# A helical minibinder against a DUF3347 protein

## The starting design and how it sits

We begin with a 64-residue helical minibinder, set against a mostly looped surface of its target, a DUF3347 domain-containing protein from Bacteroidota.

Here is the target: MKSTIQKFNTKTNNTMMRKFLSLLVYFGLTSILYSCGNSHKSDEKNRTDQSANYDVPASGVLDNYIRLKDALVQSDASLAAKAAGRLIFSIPDGQDELMKKIRFDAQHIADTENVDHQRDHFNTLSDNIYAWVKESNVNDQKLYKQFCPMAFNNEGAYWLSAEKEVNNPYFGNKMLHCGSVKEEL

And here is the starting binder: DLKDMSREEAKEYAKNNPEFLELFMKVFGGDNEESAKEMFAYSVEQGKDLEEIKEMVKKIIKKQ

A model of the two together, with the target as the first chain:
Amino acid sequence: MKSTIQKFNTKTNNTMMRKFLSLLVYFGLTSILYSCGNSHKSDEKNRTDQSANYDVPASGVLDNYIRLKDALVQSDASLAAKAAGRLIFSIPDGQDELMKKIRFDAQHIADTENVDHQRDHFNTLSDNIYAWVKESNVNDQKLYKQFCPMAFNNEGAYWLSAEKEVNNPYFGNKMLHCGSVKEEL
Amino acid sequence: DLKDMSREEAKEYAKNNPEFLELFMKVFGGDNEESAKEMFAYSVEQGKDLEEIKEMVKKIIKKQ
């Protein structure tokens, strides 16, 4: 969804965009947007909300994962889709199998305006980001693996946060503090 | 009655019933009072009565 077309002032609401922002951060390049098939309602409202800091270059997969988590804490589907698009752009070419799974879920998050669908994919995305961090030690700051036992009809779900304080991305304001830290990375 | 409580009233009810609060805190590992109060308030908002909430908590603890 975040694409170079980002400079085209299109949409509202809750359009997904294609970007390469994280590629720029990896290689000194800024990537812009995925534009996802919003064959549903082309939310073509003018995206003036896109003047927000979302267009600022983001560093990498992990930073955009955290931005995505924070958007879901706010129940902001448009911002979550934008962060997922930036996450996709930050994935280097020639990805291995784990990065393919990360891209798959991030793409589905970027392609929808439904926060509940985004949270479904965020659940699996979080497990794969965790596996990636454990495998490669890519985090340069401490991360906290957090868990809410009530997510998904009490099946429970995990996520990663840069902050020890629990702010729940699966419930947002409905149960903002639902969770506990299960591991420090 | 639980169903007429606001979210803040439900949190206060949980705070004032420490035996229930202690049971609910086991869901989160025993040191997470705010999470337990939020769990109770959310369950009340969804229309659950005390017995339904206790049963839910017992099932969650069993999974741990």

Every structure here is computed, and every statement about binding is inferred from those structures, with nothing measured.

The binder's helix 3 lies along one target loop. From that helix, E34 rests against the target's H177, and S35 hydrogen bonds to the backbone of H177 and G179. E38 touches M175 and H177 and bonds to the backbone of L176, H177 and C178. M39 meets the target's M150, while Y42 covers F171, K174 and M175. The same loop takes backbone hydrogen bonds from the binder's R7, at K174, and N32, at G179.

Helices 2 and 4 face a neighbouring patch. The binder's V27, F28 and I60 gather around the target's P149, with F28 also reaching C178 and G179, and I60 reaching N154. The binder's M56 lies against M150, and its K63 bonds to the backbone of N154.

Edits always refer to the binder. Each variant is built on the best design so far, which we call the baseline, and is compared with it.

## Helix 4 and helix 1

We start with I60L, which leaves predicted binding about where it was. Leucine touches the target's P149 and N154 just as isoleucine does. The two are equally large and nonpolar, and the spot seems to accept either branching pattern here. We keep isoleucine.

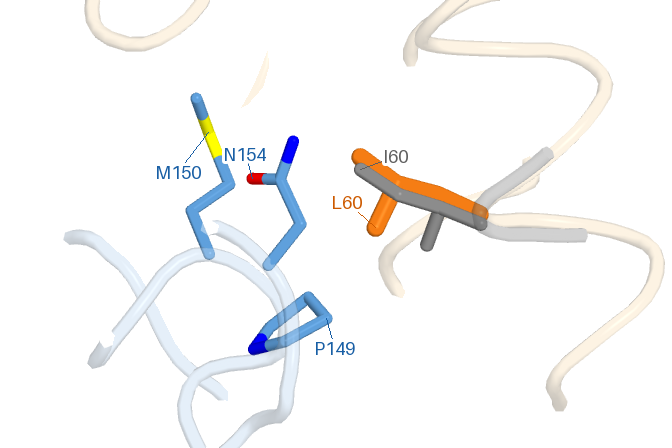
I60L beside the target's P149, M150 and N154, with the old side chain in gray, the new one in orange and target residues in blue. These views use one predicted model apiece and draw its polar contacts as dashes; some don't hold up in repeat predictions, and the text doesn't count them.

Next comes A14L in helix 1, and it is predicted to bind better. Neither residue has a lasting contact with the target, so the contacts don't explain the gain. A larger nonpolar side chain might help the binder's own helices fit together, but that is a guess. A14L joins the baseline.

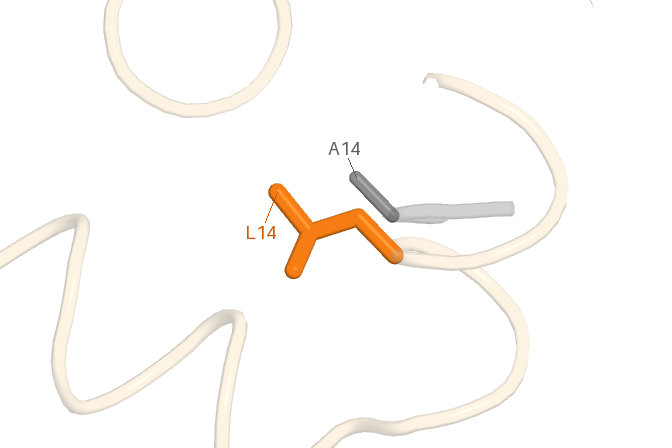
A14L, with no target residue near enough to be drawn.

## Around the target's M150 and G179

With M39L in helix 3, the modelled interaction gets much weaker. Methionine lies against the target's M150, whereas with leucine the model finds no reliable placement for the binder. Both are hydrophobic, so shape is the likely issue: methionine is slender and flexible, and leucine forks.

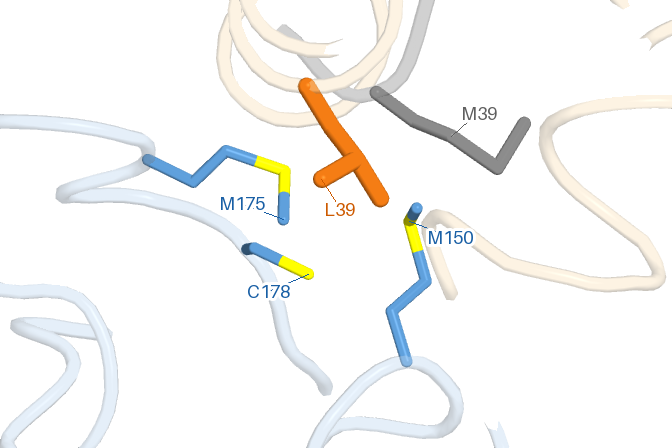
M39L, overlaid on the earlier pose, with the target's M150, M175 and C178.

N32G, in the loop before helix 3, is predicted to diminish binding sharply. Asparagine hydrogen bonds to the backbone of the target's G179, and the glycine variant has no dependable docking position. Removing the amide and loosening the loop could both contribute.

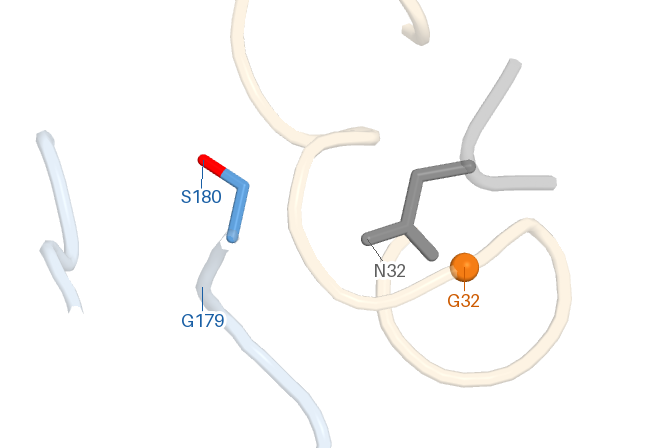
N32G near the target's G179 and S180, shown on the earlier pose.

Now take K54I and M56K together in helix 4. The pair is far inferior by the score, and the binder's placement becomes uncertain. K54 makes no regular target contact, while M56 in this baseline touches the target's M150 and N154. A charge beside M150 is the natural suspect, although this variant cannot separate the edits.

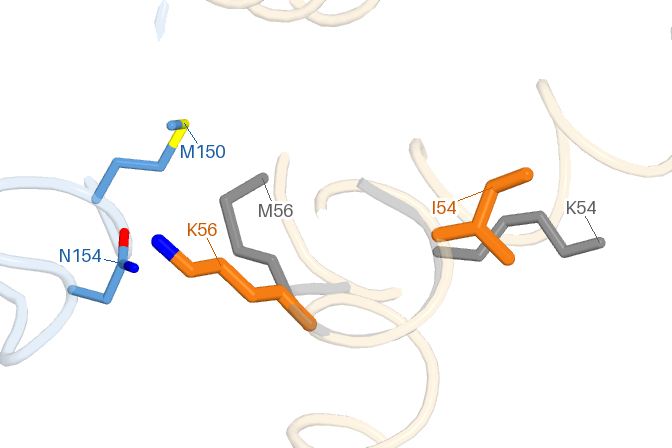
M56K and K54I, superimposed on the earlier pose, with the target's M150 and N154.

M56Y changes just one of those positions, and it is predicted to bind much worse. No convincing complex emerges to replace the one in which methionine meets M150 and N154. Tyrosine is uncharged, so avoiding charge is not enough. The site may need a pliable nonpolar chain, which a rigid ring cannot imitate.

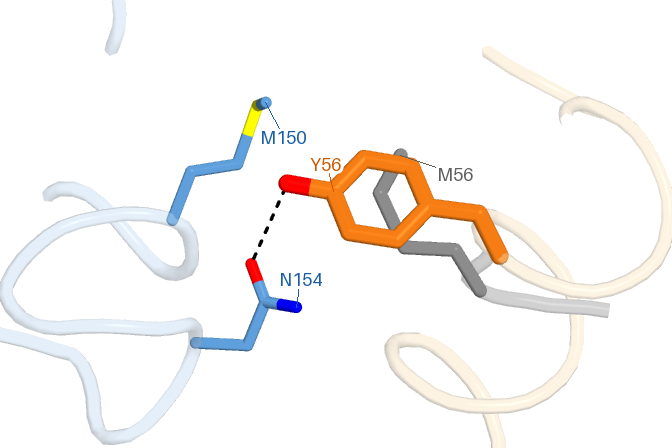
M56Y next to the target's M150 and N154.

## Helix 3 and its neighbours

Combining E38K with I60D is predicted to diminish binding greatly, and the model cannot settle on a pose. Glutamate 38 bonds to the target's backbone from L176 to C178, and lysine reverses its charge. Aspartate 60 puts a charge where isoleucine meets the target's P149 and N154. Either could be costly.

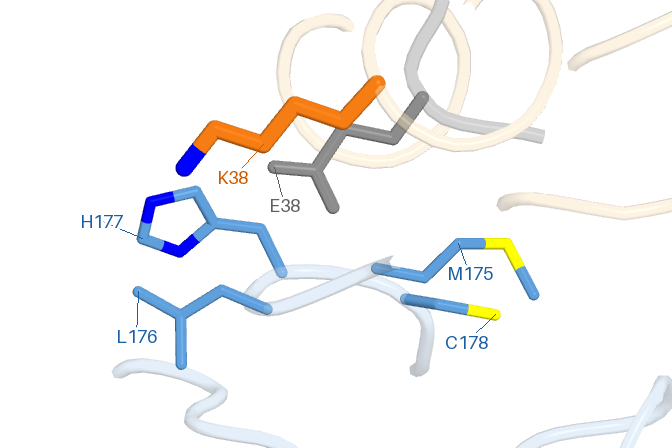
E38K on the earlier pose, with the target's M175, L176, H177 and C178.

Returning to position 39 with M39V, we get a far weaker modelled interaction. Again no trustworthy pose appears. Valine is shorter than methionine and branches close to the backbone. Taken with leucine, this suggests that fitting against the target's M150 takes a long, unbranched side chain.

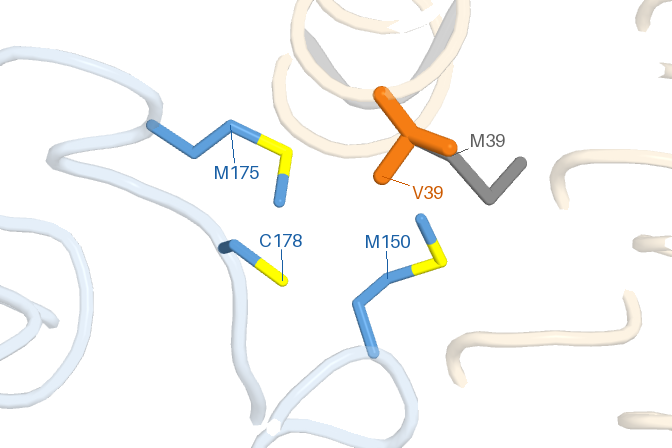
M39V alongside the target's M150, M175 and C178.

What about E38K alone? It is predicted to bind much worse, with no well-defined complex, so it needs no help from I60D to do the damage. Glutamate's carboxylate can accept hydrogen bonds from several backbone NH groups at once. Lysine's amine is a donor, and presumably cannot serve the target's L176 to C178 stretch in that way.

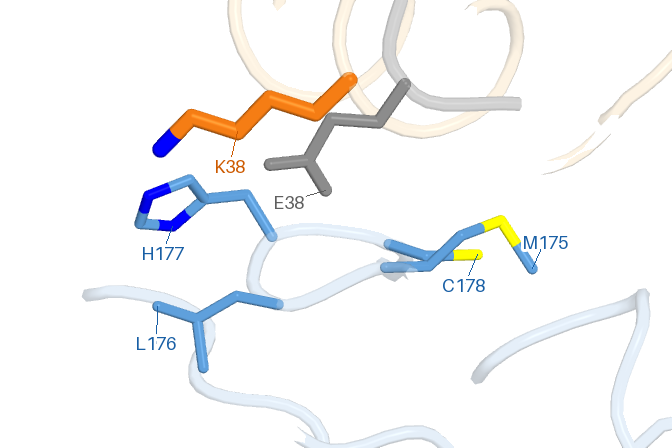
E38K by the target's M175 to C178, laid over the earlier pose.

The variant with E34L and E38A is inferior by the score, a clear loss though a milder one. Leucine 34 still leans on the target's H177, as glutamate does. Alanine 38 only grazes M175, giving up the H177 contact and all the backbone bonds. Those losses point toward position 38, but the two edits are not separated. Alanine may leave a harmless gap where lysine would intrude.

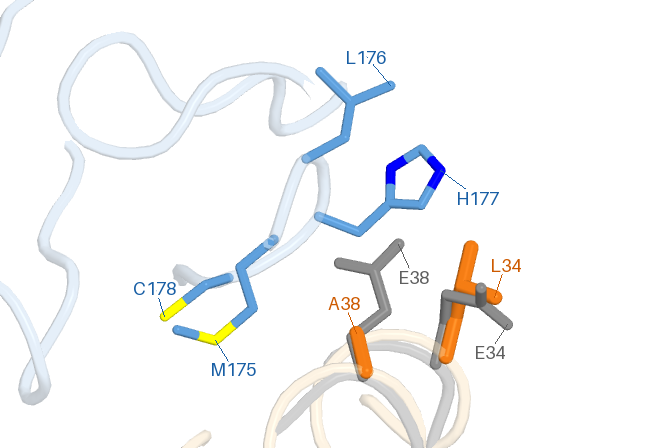
E38A and E34L with the target's M175, L176, H177 and C178.

## Around the target's P149 and N154

V27T in helix 2 makes no real difference by the score. Valine sits against the target's P149, and threonine, which trades a methyl for a hydroxyl, just brushes it. That contact seems to contribute little. The baseline keeps valine.

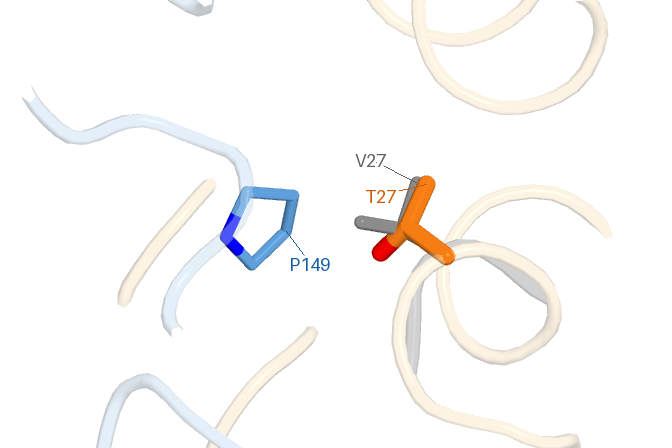
V27T at the target's P149, with the old binder laid onto the new pose.

For K63L, near the end of helix 4, the modelled interaction gets much weaker. Lysine hydrogen bonds to the backbone of the target's N154, while leucine holds no persistent contact. A long side chain with a donor at its tip can reach a backbone carbonyl, and the loss of that link plausibly explains the result.

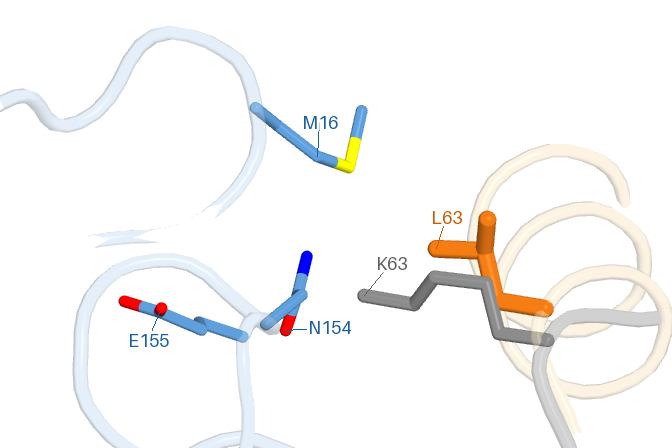
K63L with the target's M16, N154 and E155.

N32S paired with M56E is predicted to bind far worse, leaving the binder without a credible pose. Serine is shorter than the asparagine that reaches the target's G179, and glutamate brings a charge to methionine's place by M150 and N154. Both positions have been sensitive before, so we cannot assign the loss to one.

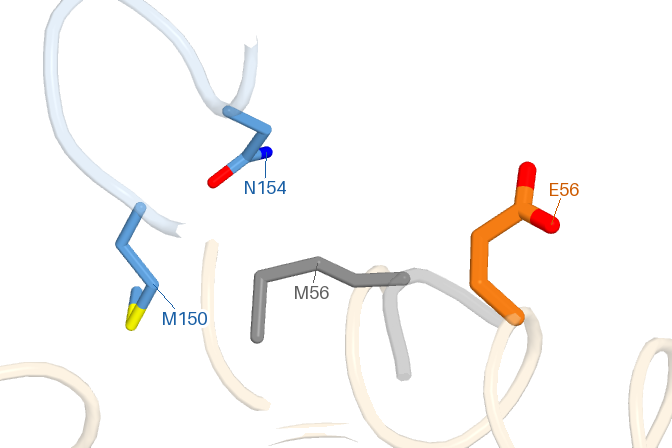
M56E, placed on the earlier pose, near the target's M150 and N154.

## The H177 loop and the helix 4 contacts

S35G in helix 3 is predicted to boost binding greatly. Serine hydrogen bonds to the backbone of the target's H177 and G179, whereas glycine scarcely meets H177. But look at the neighbours. The binder's N32 gains a bond to the H177 backbone, and E38 gains one to the H177 side chain. Meanwhile E38 loses its bond to C178, and I60 loses touch with N154.

One reading is that removing the side chain lets the target's loop settle more favorably against N32 and E38. A residue can form hydrogen bonds and still be in the way. We carry S35G forward.

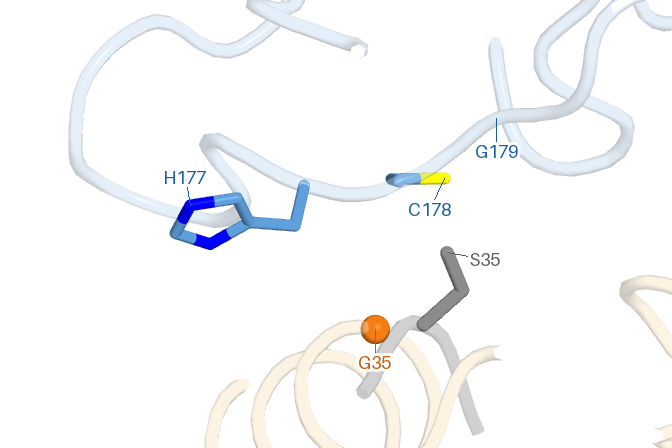
S35G facing the target's H177, C178 and G179.

On this baseline, K54I together with I60L is superior by the score. Position 54 stays clear of the target with either residue. At position 60, isoleucine now touches only P149, and leucine reaches both P149 and N154. That recovered contact could help, as could an effect of I54 within the binder. I60L alone was neutral before S35G, and K54I is never tested alone, so the credit stays with the pair. Both enter the baseline.

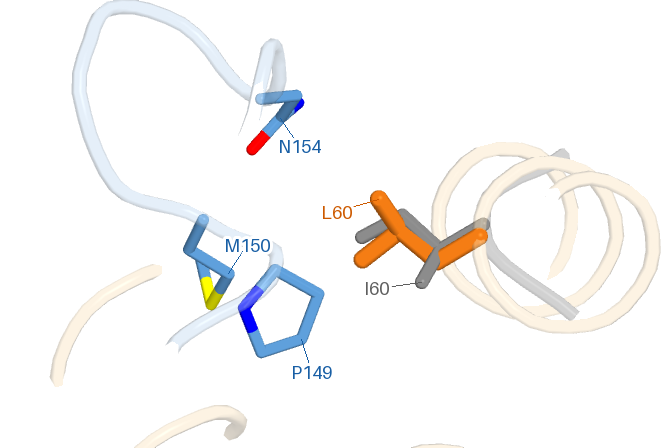
I60L among the target's P149, M150 and N154.

Putting in Y42F and L60S is predicted to diminish binding by a large margin. Phenylalanine keeps tyrosine's contacts with the target's F171, K174 and M175. Serine loses N154 and hardly reaches P149. The contacts implicate the small polar residue at 60, though a role for tyrosine's hydroxyl cannot be excluded.

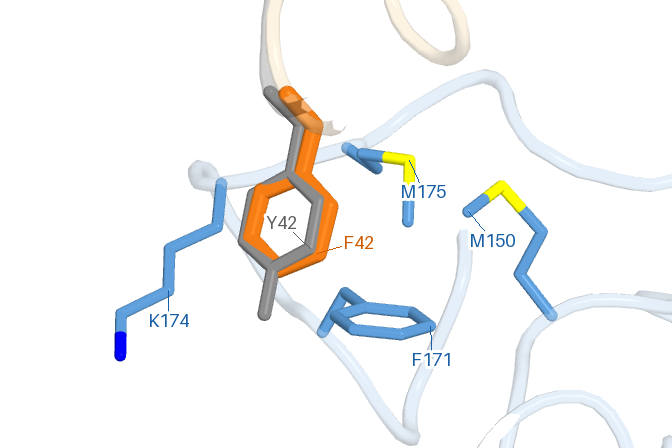
Y42F with the target's M150, F171, K174 and M175.

With E38W, the design is predicted to bind much worse. Tryptophan lies against the target's M175, L176 and H177, but glutamate's hydrogen bonds to L176 and H177 are gone. In keeping with lysine and alanine, this suggests that the loop needs a hydrogen bond acceptor here, and that bulk is no substitute.

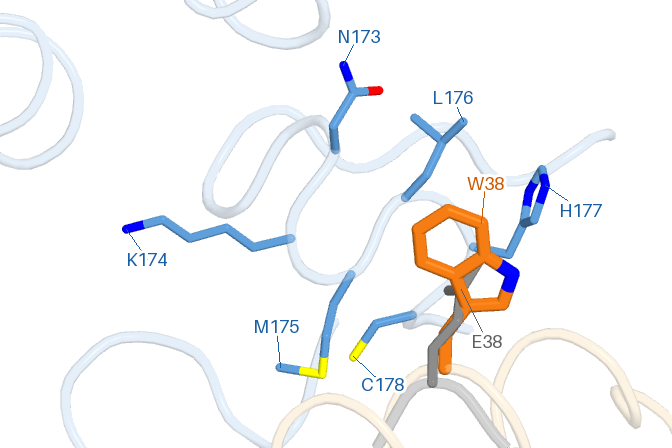
E38W along the target's N173 to C178.

## What the target asks of a binder

The best design carries A14L, S35G, K54I and I60L. It is predicted to bind far better than the start, and its modelled interface is well defined.

Its sequence is: DLKDMSREEAKEYLKNNPEFLELFMKVFGGDNEEGAKEMFAYSVEQGKDLEEIIEMVKKLIKKQ

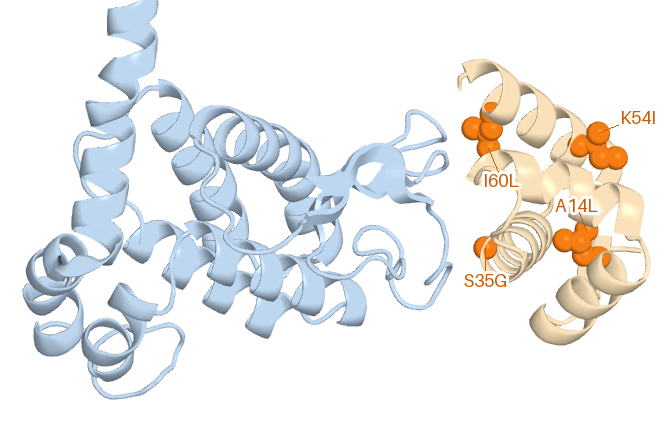
The whole final complex, with the target in pale blue, the binder in pale orange and side chains that differ from the start as orange spheres.

The predictions favor a binder that meets the target's exposed backbone with well-placed polar groups: glutamate at 38 for L176 and H177, asparagine at 32 for H177 and G179, and lysine at 63 for N154. Between N32 and E38, they favor glycine over serine at 35.

Against the target's M150, they favor flexible methionines at binder positions 39 and 56. Beside P149 and N154, they favor a sizeable nonpolar residue at 60, while position 27 tolerates threonine. The binder's R7, F28, E34 and Y42 keep their contacts, but none is changed alone, so their requirements remain open. Away from the interface, L14 helps in the models, and I54 comes as part of a favorable pair.

The predictions argue against branched residues at 39, a ring at 56, and stripping the polar groups from 32, 38 or 63. Less certainly, because those edits come in pairs, they also discourage charge at 56 and small polar or charged residues at 60.